Scientist: The target is a DUF1877 domain-containing protein from the PVC group: MGMIGCFCALEDEDLEAIIHEPRRVHLLWDDSIPPRRQPSWLARLFGAKLHPETEVDSWQLSKPVSETDVDKAWHGIHFLLTGTDWEGEGPEAFIVHGGQEIAEEVGYGYPRGFTSQEVKEIDAVLSSMDAQNLYDNADPAEFAKYGIYPEVWKDEPKEECIGYVTEYFQQLQAFVSETAASNRAMIVYLG

The starting minibinder is: SERLEEFKRTPEFQNFFRVMVDRYHEKGLGGLFYRRMDELDEVEDFTEEYFRRFAREMERELE

Co-folded model of the target and the binder:
């Protein structure tokens, strides 16, 4: 199984609505918004209160979302973009940093949302790069040295391990470009 | 497993993930952290007790 880098394009207004009510993020995958989590029976003995069941959130996405994933390649792509395993302060670090945190416990860590303007900044970075150049300049030994997930860099030929990463980079590059051109926001998460 | 996926949505797991990913990366062990997450993901008879042992073992790796 493993940790999958996931990306979802949506409207700015929908992202804003999700940021203000994070439970709405479940509409990316589900037909309805889950109810608020109720306190345990033990917490209720100490005074915690039940949330009213009549508070149903009927909010809906304004338009269908588009989504893609890069499988386990997300960490390798981050390394290609930034030269680090976890650092980066600009749009090149969007896979692991940046955007607005969506405080809803799904997957591995919280999802992060990027406005359509932020997506255009990310697109400008990705569009300046070429997958073949990234492949040609990548050294599997550097990936191994930095402990890049999923740690296959010493055991597989470059064409298979680095080629896998750069092929997913191309797919992500195309997805971000289309998202930017459509003036859409993006949510990034590990699923 | 279905139990693990539900547990991943709890504050206990989310706090664990956020704290430990940072700690592993500070020590240059980022890849190892994600390998440990893969190991957790492969458990078939997941329980909260198993998770707590697993988390303690991960903390010992940082000592």
């Amino acid at each position: 199984m493993g940790m999958i880098g996931c990306f979802c394009a949506l409207e700015d207004e929908d992202l804003e609505a999700i940021i203000h009510e994070p439970r709405r993020v479940h509409l990316l995958w589900d037909d309805s918004i889950p109810p608020r989590r109720q306190p345990s029976w033990l917490a209720r003995l100490f005074g915690a209160k039940l949330h009213p069941e009549t508070e149903v959130d009927s909010w809906q996405l304004s338009k269908p979302v588009s989504e893609t994933d890069v499988d386990k390649a997300w960490h390798g792509i981050h390394f290609l973009l930034t030269g680090t395993d976890w650092e980066g302060e600009g749009p090149e670090a969007f896979i692991v940093h940046g955007g607005q945190e969506i405080a809803e416990e799904v997957g591995y860590g919280y999802p992060r949302g990027f406005t359509s303007q932020e997506v255009k900044e990310i697109d400008a970075v990705l569009s300046s790069m070429d997958a073949q150049n990234l492949y040609d300049n990548a050294d599997p030994a550097e990936f191994a040295k930095y402990g890049i997930y999923p740690e296959v860099w010493k055991d597989e030929p470059k064409e298979e391990c680095i080629g896998y990463v750069t092929e997913y980079f191309q797919q992500l590059q195309a997805f971000v470009s289309e998202t930017a051109a459509s003036n859409r926001a993006m949510i990034v998460y590990l699923g | 497993s279905e139990r693990l996926e539900e547990f991943k949505r709890t504050p206990e797991f989310q706090n664990f993930f956020r704290v430990m990913v940072d700690r592993y990366h500070e020590k240059g062990l980022g890849g190892l952290f994600y390998r440990r997450m893969d190991e957790l993901d492969e458990v078939e008879d997941f329980t909260e007790e198993y998770f707590r042992r697993f988390a303690r073992e991960m903390e010992r790796e940082l000592e």

All structures and binding outcomes here are computed, with no experimental measurements behind them.

How would you rate H25K as a change to the binder?

Colleague: Very harmful, by prediction. Binder H25, in helix 2, hydrogen-bonds to target D85 and rests against D85 and W86. Lysine might seem a good partner for aspartate, but the variant cannot be placed reliably on the target. Losing the flat ring beside W86 may be the cost.

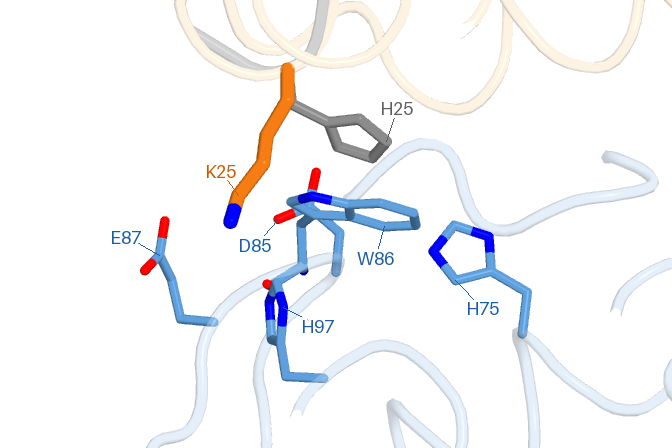
H25K overlaid on the earlier pose near target D85 and W86, with the old side chain gray, the new one orange and target residues blue. Dashes in these pictures mark polar contacts in a single prediction; a bond that most other predictions lack is treated as absent in the text.

Scientist: Are T10F, F13I, R18Q and V21I together positive, negative or null for affinity?

Colleague: Strongly negative, the prediction says. Binder T10, in a loop, only grazes target E105. In helix 2, F13 lies against target Y108, R18 hydrogen-bonds to Y110, and V21 meets W86. The variant has no dependable pose, so no single swap can be blamed.

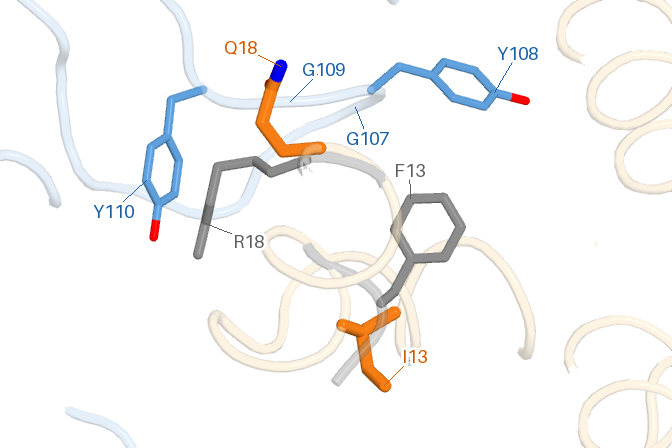
R18Q and F13I overlaid on the earlier pose, near target Y108 and Y110.

Scientist: With G31K, would binding suffer?

Colleague: Yes, it is expected to. Binder G31, in helix 3, forms a backbone-to-backbone hydrogen bond with target G147. A side chain may hinder that close approach, though the variant's placement is too uncertain to tell.

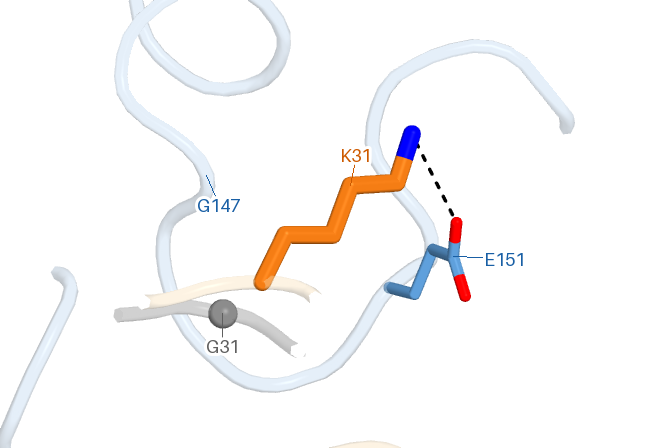
G31K beside target G147 and E151.

Scientist: How would binding shift with Y34F?

Colleague: It is predicted to strengthen, and this becomes the parent sequence. Either ring at this helix 3 position nestles among target M3, W74, H75, W86 and Y149. Those largely nonpolar surroundings plausibly prefer a ring without a hydroxyl.

Elsewhere, binder R18 trades its hydrogen bond with target Y110 for a salt bridge to E101, and binder D22 gains a hydrogen bond to target W86. The bonds from binder H25 to target D85 and from binder G31 to target G147 disappear.

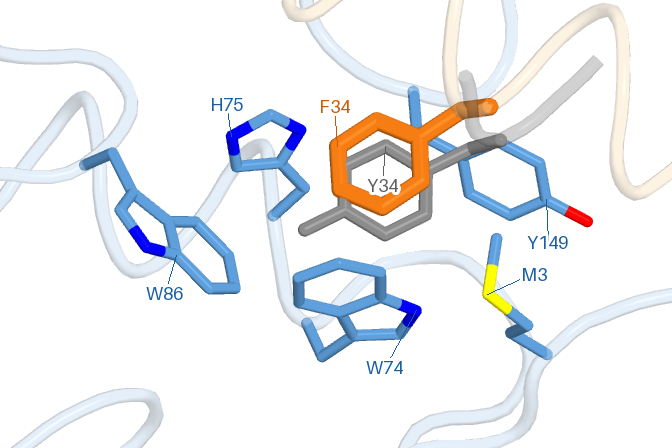
Y34F among target M3, W74, H75, W86 and Y149.

Scientist: Does a variant with R9Q, F13I, F17Y and E42K match, exceed or fall short of the parent sequence?

Colleague: It falls far short in predicted binding. Binder R9 and E42 only brush target E105 and M1, respectively, whereas binder F13 and F17 both lean on target Y108, with F17 also reaching M3 and G109. Disturbing that aromatic pair is a reasonable suspicion, but no reliable pose emerges to test it.

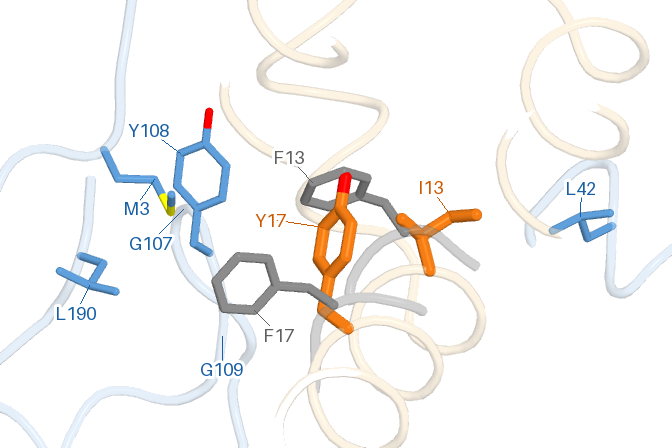
F17Y and F13I near target M3, Y108 and G109.

Scientist: How do you rate F17Y, V21L, D22E and H25F together?

Colleague: Most likely very harmful to binding. All lie in helix 2. Besides altering F17 again, they change the binder's face toward target W86, which V21 and H25 touch and D22 hydrogen-bonds to. The model cannot settle on a complex, and the effects cannot be separated.

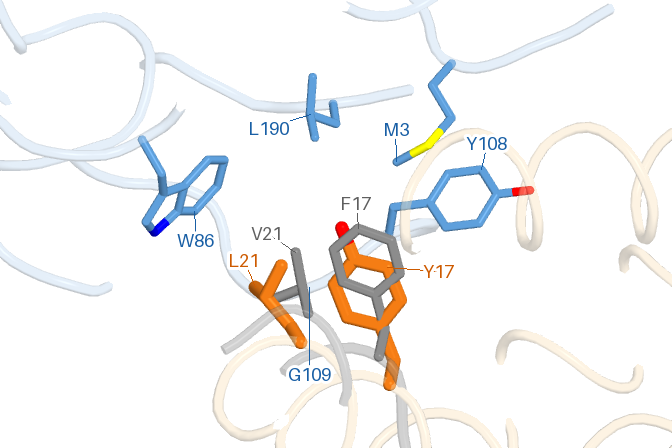
F17Y and V21L near target M3, W86 and Y108.

Scientist: Positive, negative or null for K8L, G31I, F34L and D41M?

Colleague: Heavily negative for predicted affinity, with no trustworthy pose. Leucine cannot make the side-chain hydrogen bond from binder K8, in helix 1, to target Y108, and it may underfill the aromatic pocket around binder F34. Binder G31 and D41 have only glancing contacts in the parent sequence, though isoleucine could crowd target G147.

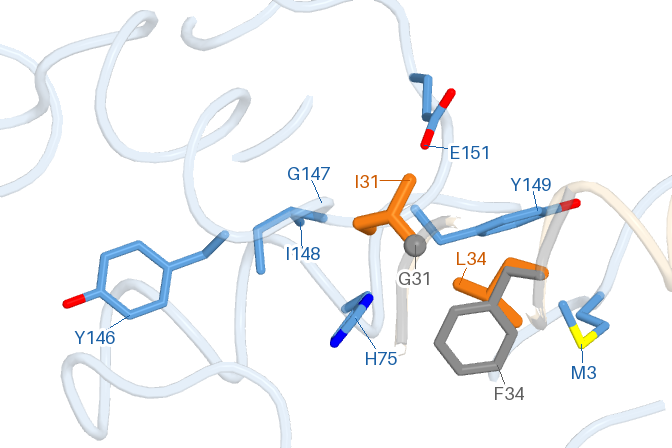
F34L and G31I overlaid on the earlier pose, near target M3, H75, G147 and Y149.

Scientist: Would binding suffer with H25F alone?

Colleague: Yes, badly, according to the prediction. Binder H25 still sits against target D85 and W86. Phenylalanine keeps a ring but is larger and nonpolar, and in this parent sequence it yields no convincing placement. The contacts don't reveal why.

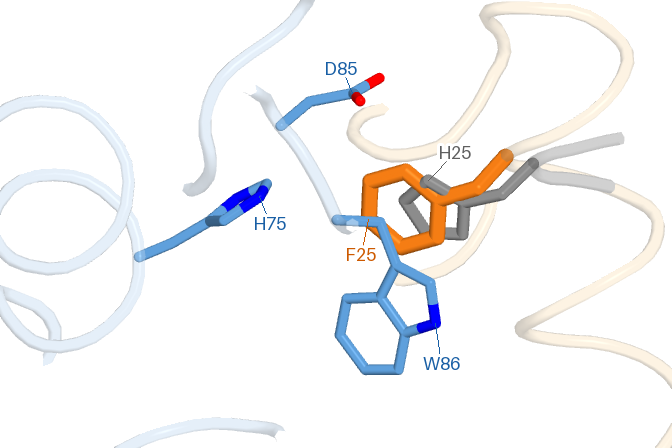
H25F beside target H75, D85 and W86.

Scientist: How would binding shift with P11A, F34L, D38E and E42S?

Colleague: It would likely weaken a great deal, and the modelled pose is unreliable. Binder P11 touches target E105, while E42 skims M1. In helix 3, F34L again removes the ring from the pocket, and D38E lengthens a side chain that hydrogen-bonds to target Y149. Either could spoil the fit.

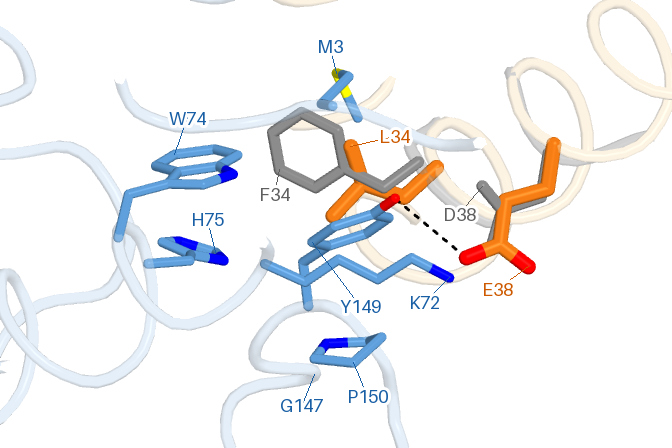
F34L and D38E near target M3, W74, H75 and Y149.

Scientist: Where does a variant with E5R, F17Y, L32E and F54L stand against the parent sequence?

Colleague: Far below it in predicted binding. Binder Y17 keeps the contacts of F17 with target M3, Y108 and G109, and positions 5 and 54 have no steady target contact. Binder E32 just reaches target E151, putting acid near acid.

Binder M37 gains contact with target Y108, but binder P11 loses target E105 and the salt bridge from binder R18 to target E101 breaks. These changes don't clearly explain so large a drop.

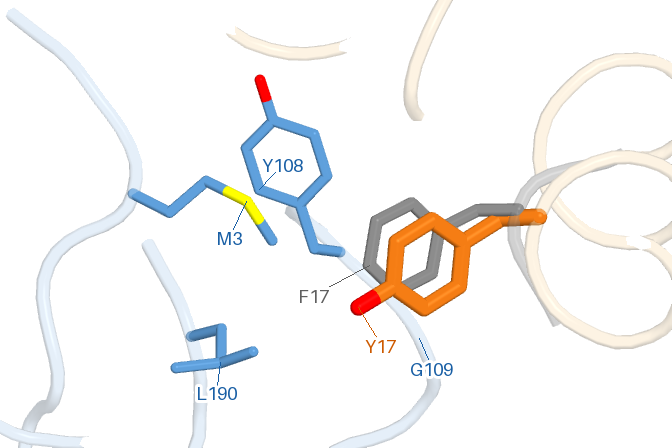
F17Y beside target M3, Y108 and G109.

Scientist: What is your rating of R9M, P11E, G31R and D41E?

Colleague: Harmful to binding, most likely. Some of it looks attractive: binder R31 forms a salt bridge with target E151 and a hydrogen bond to the A144 backbone, and binder E41 hydrogen-bonds to target Y108. Binder M9 grazes target E105 as R9 does.

However, binder E11 puts a negative charge beside that same E105. Binder F34 also loses target W86, and binder D38 lets go of target Y149. The gains at the edge apparently don't repay those costs.

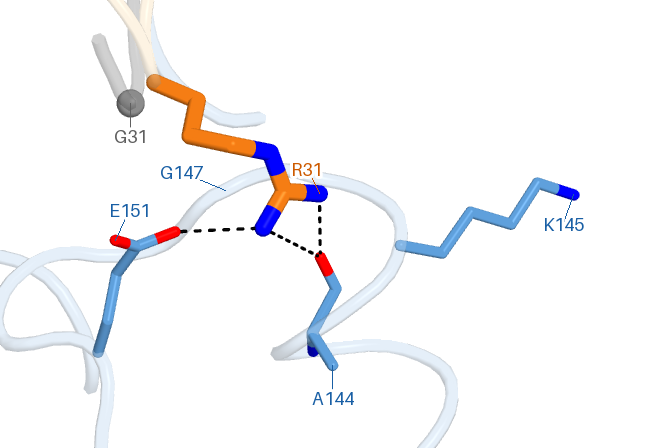
G31R near target A144, G147 and E151.

Scientist: Are V21R, H25F, R35L and A55V positive, negative or null for affinity?

Colleague: Positive, as predicted, so this is the new parent sequence. Binder R21 stays against target W86, and F25 adds target H75 to the D85 and W86 contacts. Binder L35 gives up a salt bridge with target E151 but lies along Y149, P150 and E151. V55, in helix 4, has no lasting target contact.

Binder F34 now reaches target L190, and the backbones of binder G31 and L32 hydrogen-bond to target G147 and E151. Binder K8 and D22 lose their hydrogen bonds, and R18 leaves target Y110. Since H25F alone fares poorly, its effect seems to depend on the accompanying swaps.

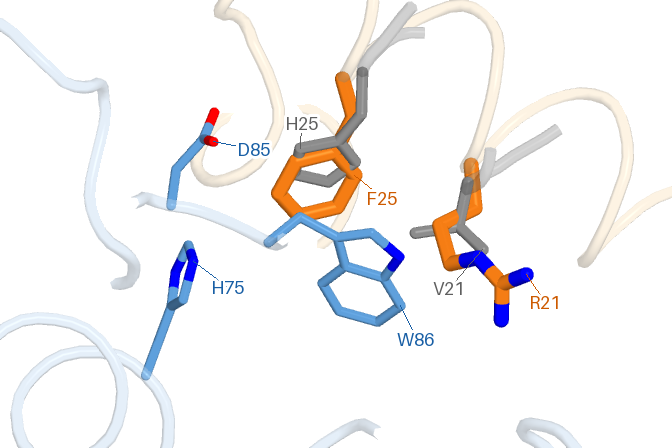
H25F and V21R beside target H75, D85 and W86.

Scientist: If F17Q were made, would binding suffer?

Colleague: Yes, the predicted loss is severe. Binder F17 covers target Y108 and G109, and with glutamine no credible pose remains. That patch of ring and exposed backbone probably needs a broad nonpolar face, which a flexible amide cannot supply.

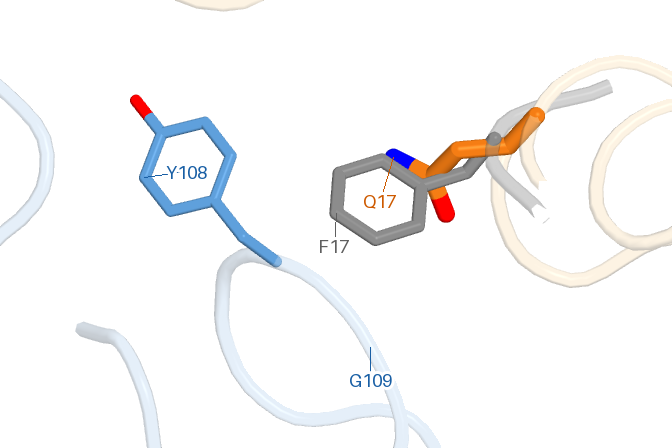
F17Q near target Y108 and G109.

Scientist: How would binding move with K8S, F25W, L35I and D41S?

Colleague: It is expected to weaken sharply. The serines shorten binder K8 and D41, which both touch target Y108, D41 with a hydrogen bond. Tryptophan adds bulk against target H75, D85 and W86, and isoleucine changes the shape facing Y149 and P150. Without a dependable pose, any of these could be responsible.

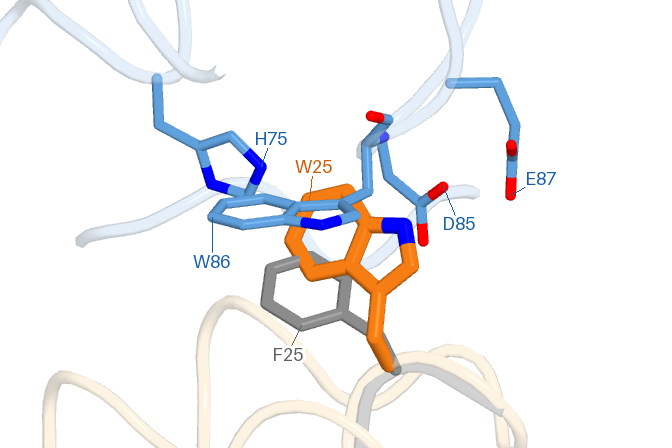
F25W overlaid on the earlier pose, near target H75, D85 and W86.

Scientist: Does a variant with N15S, R18E, L32K and L35R match, exceed or fall short of the parent sequence?

Colleague: It exceeds it in predicted binding and takes over as the parent sequence. Binder R35 restores the salt bridge with target E151 while keeping contact with Y149 and P150, so arginine offers both a long stem and a matching charge. Binder K32 only brushes E151, losing the backbone bond, and S15 makes no steady contact. Binder R9 gains target V106.

There are apparent costs: binder E18 replaces a salt bridge to target E101 with like charges, and binder Q14 loses its hydrogen bonds to the target backbone at G107 and G109. R35 may outweigh these, but no variant isolates it.

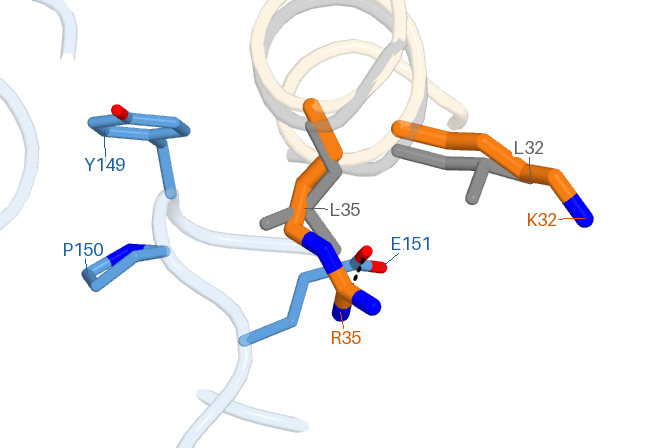
L35R and L32K near target Y149, P150 and E151.

Scientist: How would you rate K8H, E18Q, F25I and E48D?

Colleague: Very harmful, the model suggests. Binder Q18 removes the charge clash and skims target Y110, and Q14 recovers its bonds to the target backbone. But binder I25 keeps only target W86, losing H75 and D85, and binder H8 keeps target Y108 but loses G107. D48 has no steady target contact.

Binder R9 also loses target V106, F34 loses L190, and R35 loses its salt bridge to E151. The thinner packing plausibly matters more than the relieved repulsion.

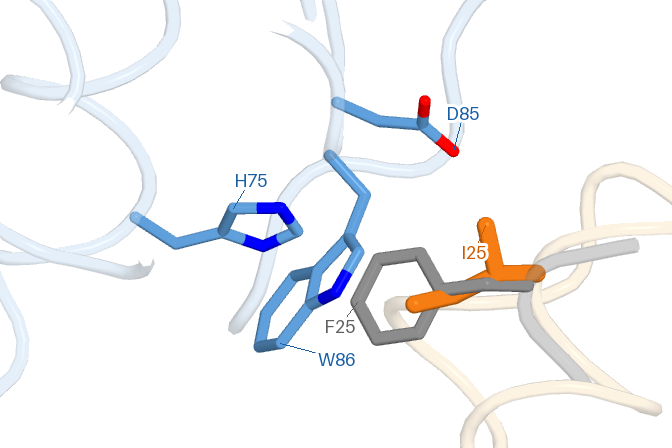
F25I near target H75, D85 and W86.

Scientist: Is D38L positive, negative or null for affinity?

Colleague: Strongly negative, by prediction. Binder D38 sits against target G2 and Y149 and hydrogen-bonds to both Y149 and the M3 backbone. Leucine is similar in shape but its side chain can make neither bond, which probably explains why the variant finds no secure placement.

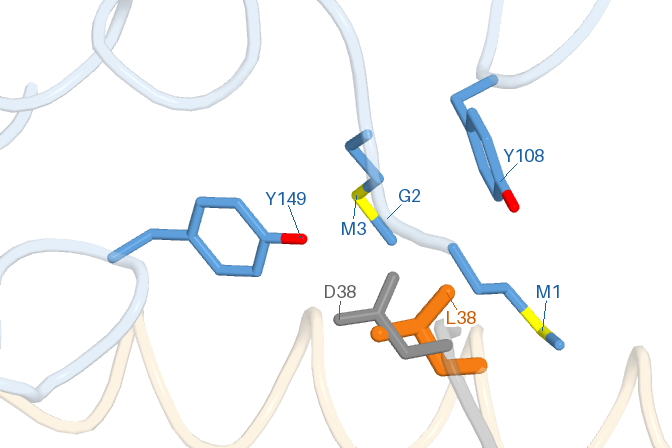
D38L near target G2, M3 and Y149.

Scientist: Which design comes out best overall?

Colleague: The variant from the N15S, R18E, L32K and L35R step. Its modelled interface is confident, and its predicted binding is far better than the start's. In all it carries N15S, R18E, V21R, H25F, L32K, Y34F and A55V, with R35 restored.

Its sequence is: SERLEEFKRTPEFQSFFEVMRDRYFEKGLGGKFFRRMDELDEVEDFTEEYFRRFVREMERELE

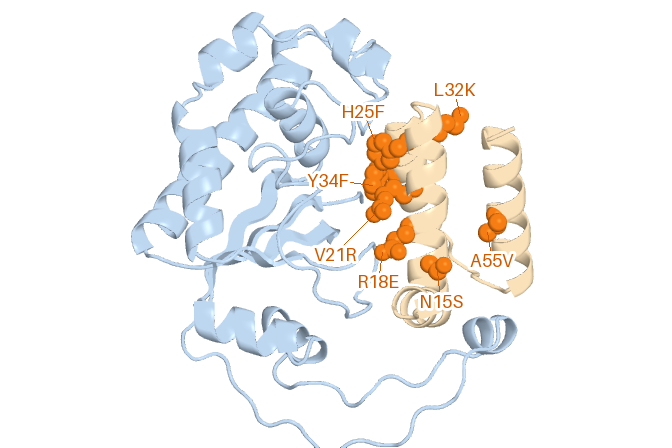
The final complex, with the target pale blue, the binder pale orange and side chains that differ from the start as orange spheres.

Scientist: What does this target want from a binder?

Colleague: The predictions favor nonpolar rings supported by a few well-placed polar groups. Binder 34 suits phenylalanine, among target M3, W74, W86, Y149 and L190. Binder F13 and F17 cover target Y108, flanked by K8, M37 and a hydrogen-bonding D41. Binder 38 favors aspartate, bonding to target Y149 and the M3 backbone, and binder 31 is best left as glycine against target G147. Arginine at binder 35 pairs with target E151. Phenylalanine at binder 25 fits by target H75 and W86, but is favored only alongside other swaps, including V21R.

The clearest things to avoid are glutamine at 17, leucine at 38, and lysine at 25 or 31. Variants with leucine at 34, tyrosine at 17 or isoleucine at 13 also fare poorly, though always with other swaps present. Extra salt bridges or hydrogen bonds are not expected to help if the central packing loosens.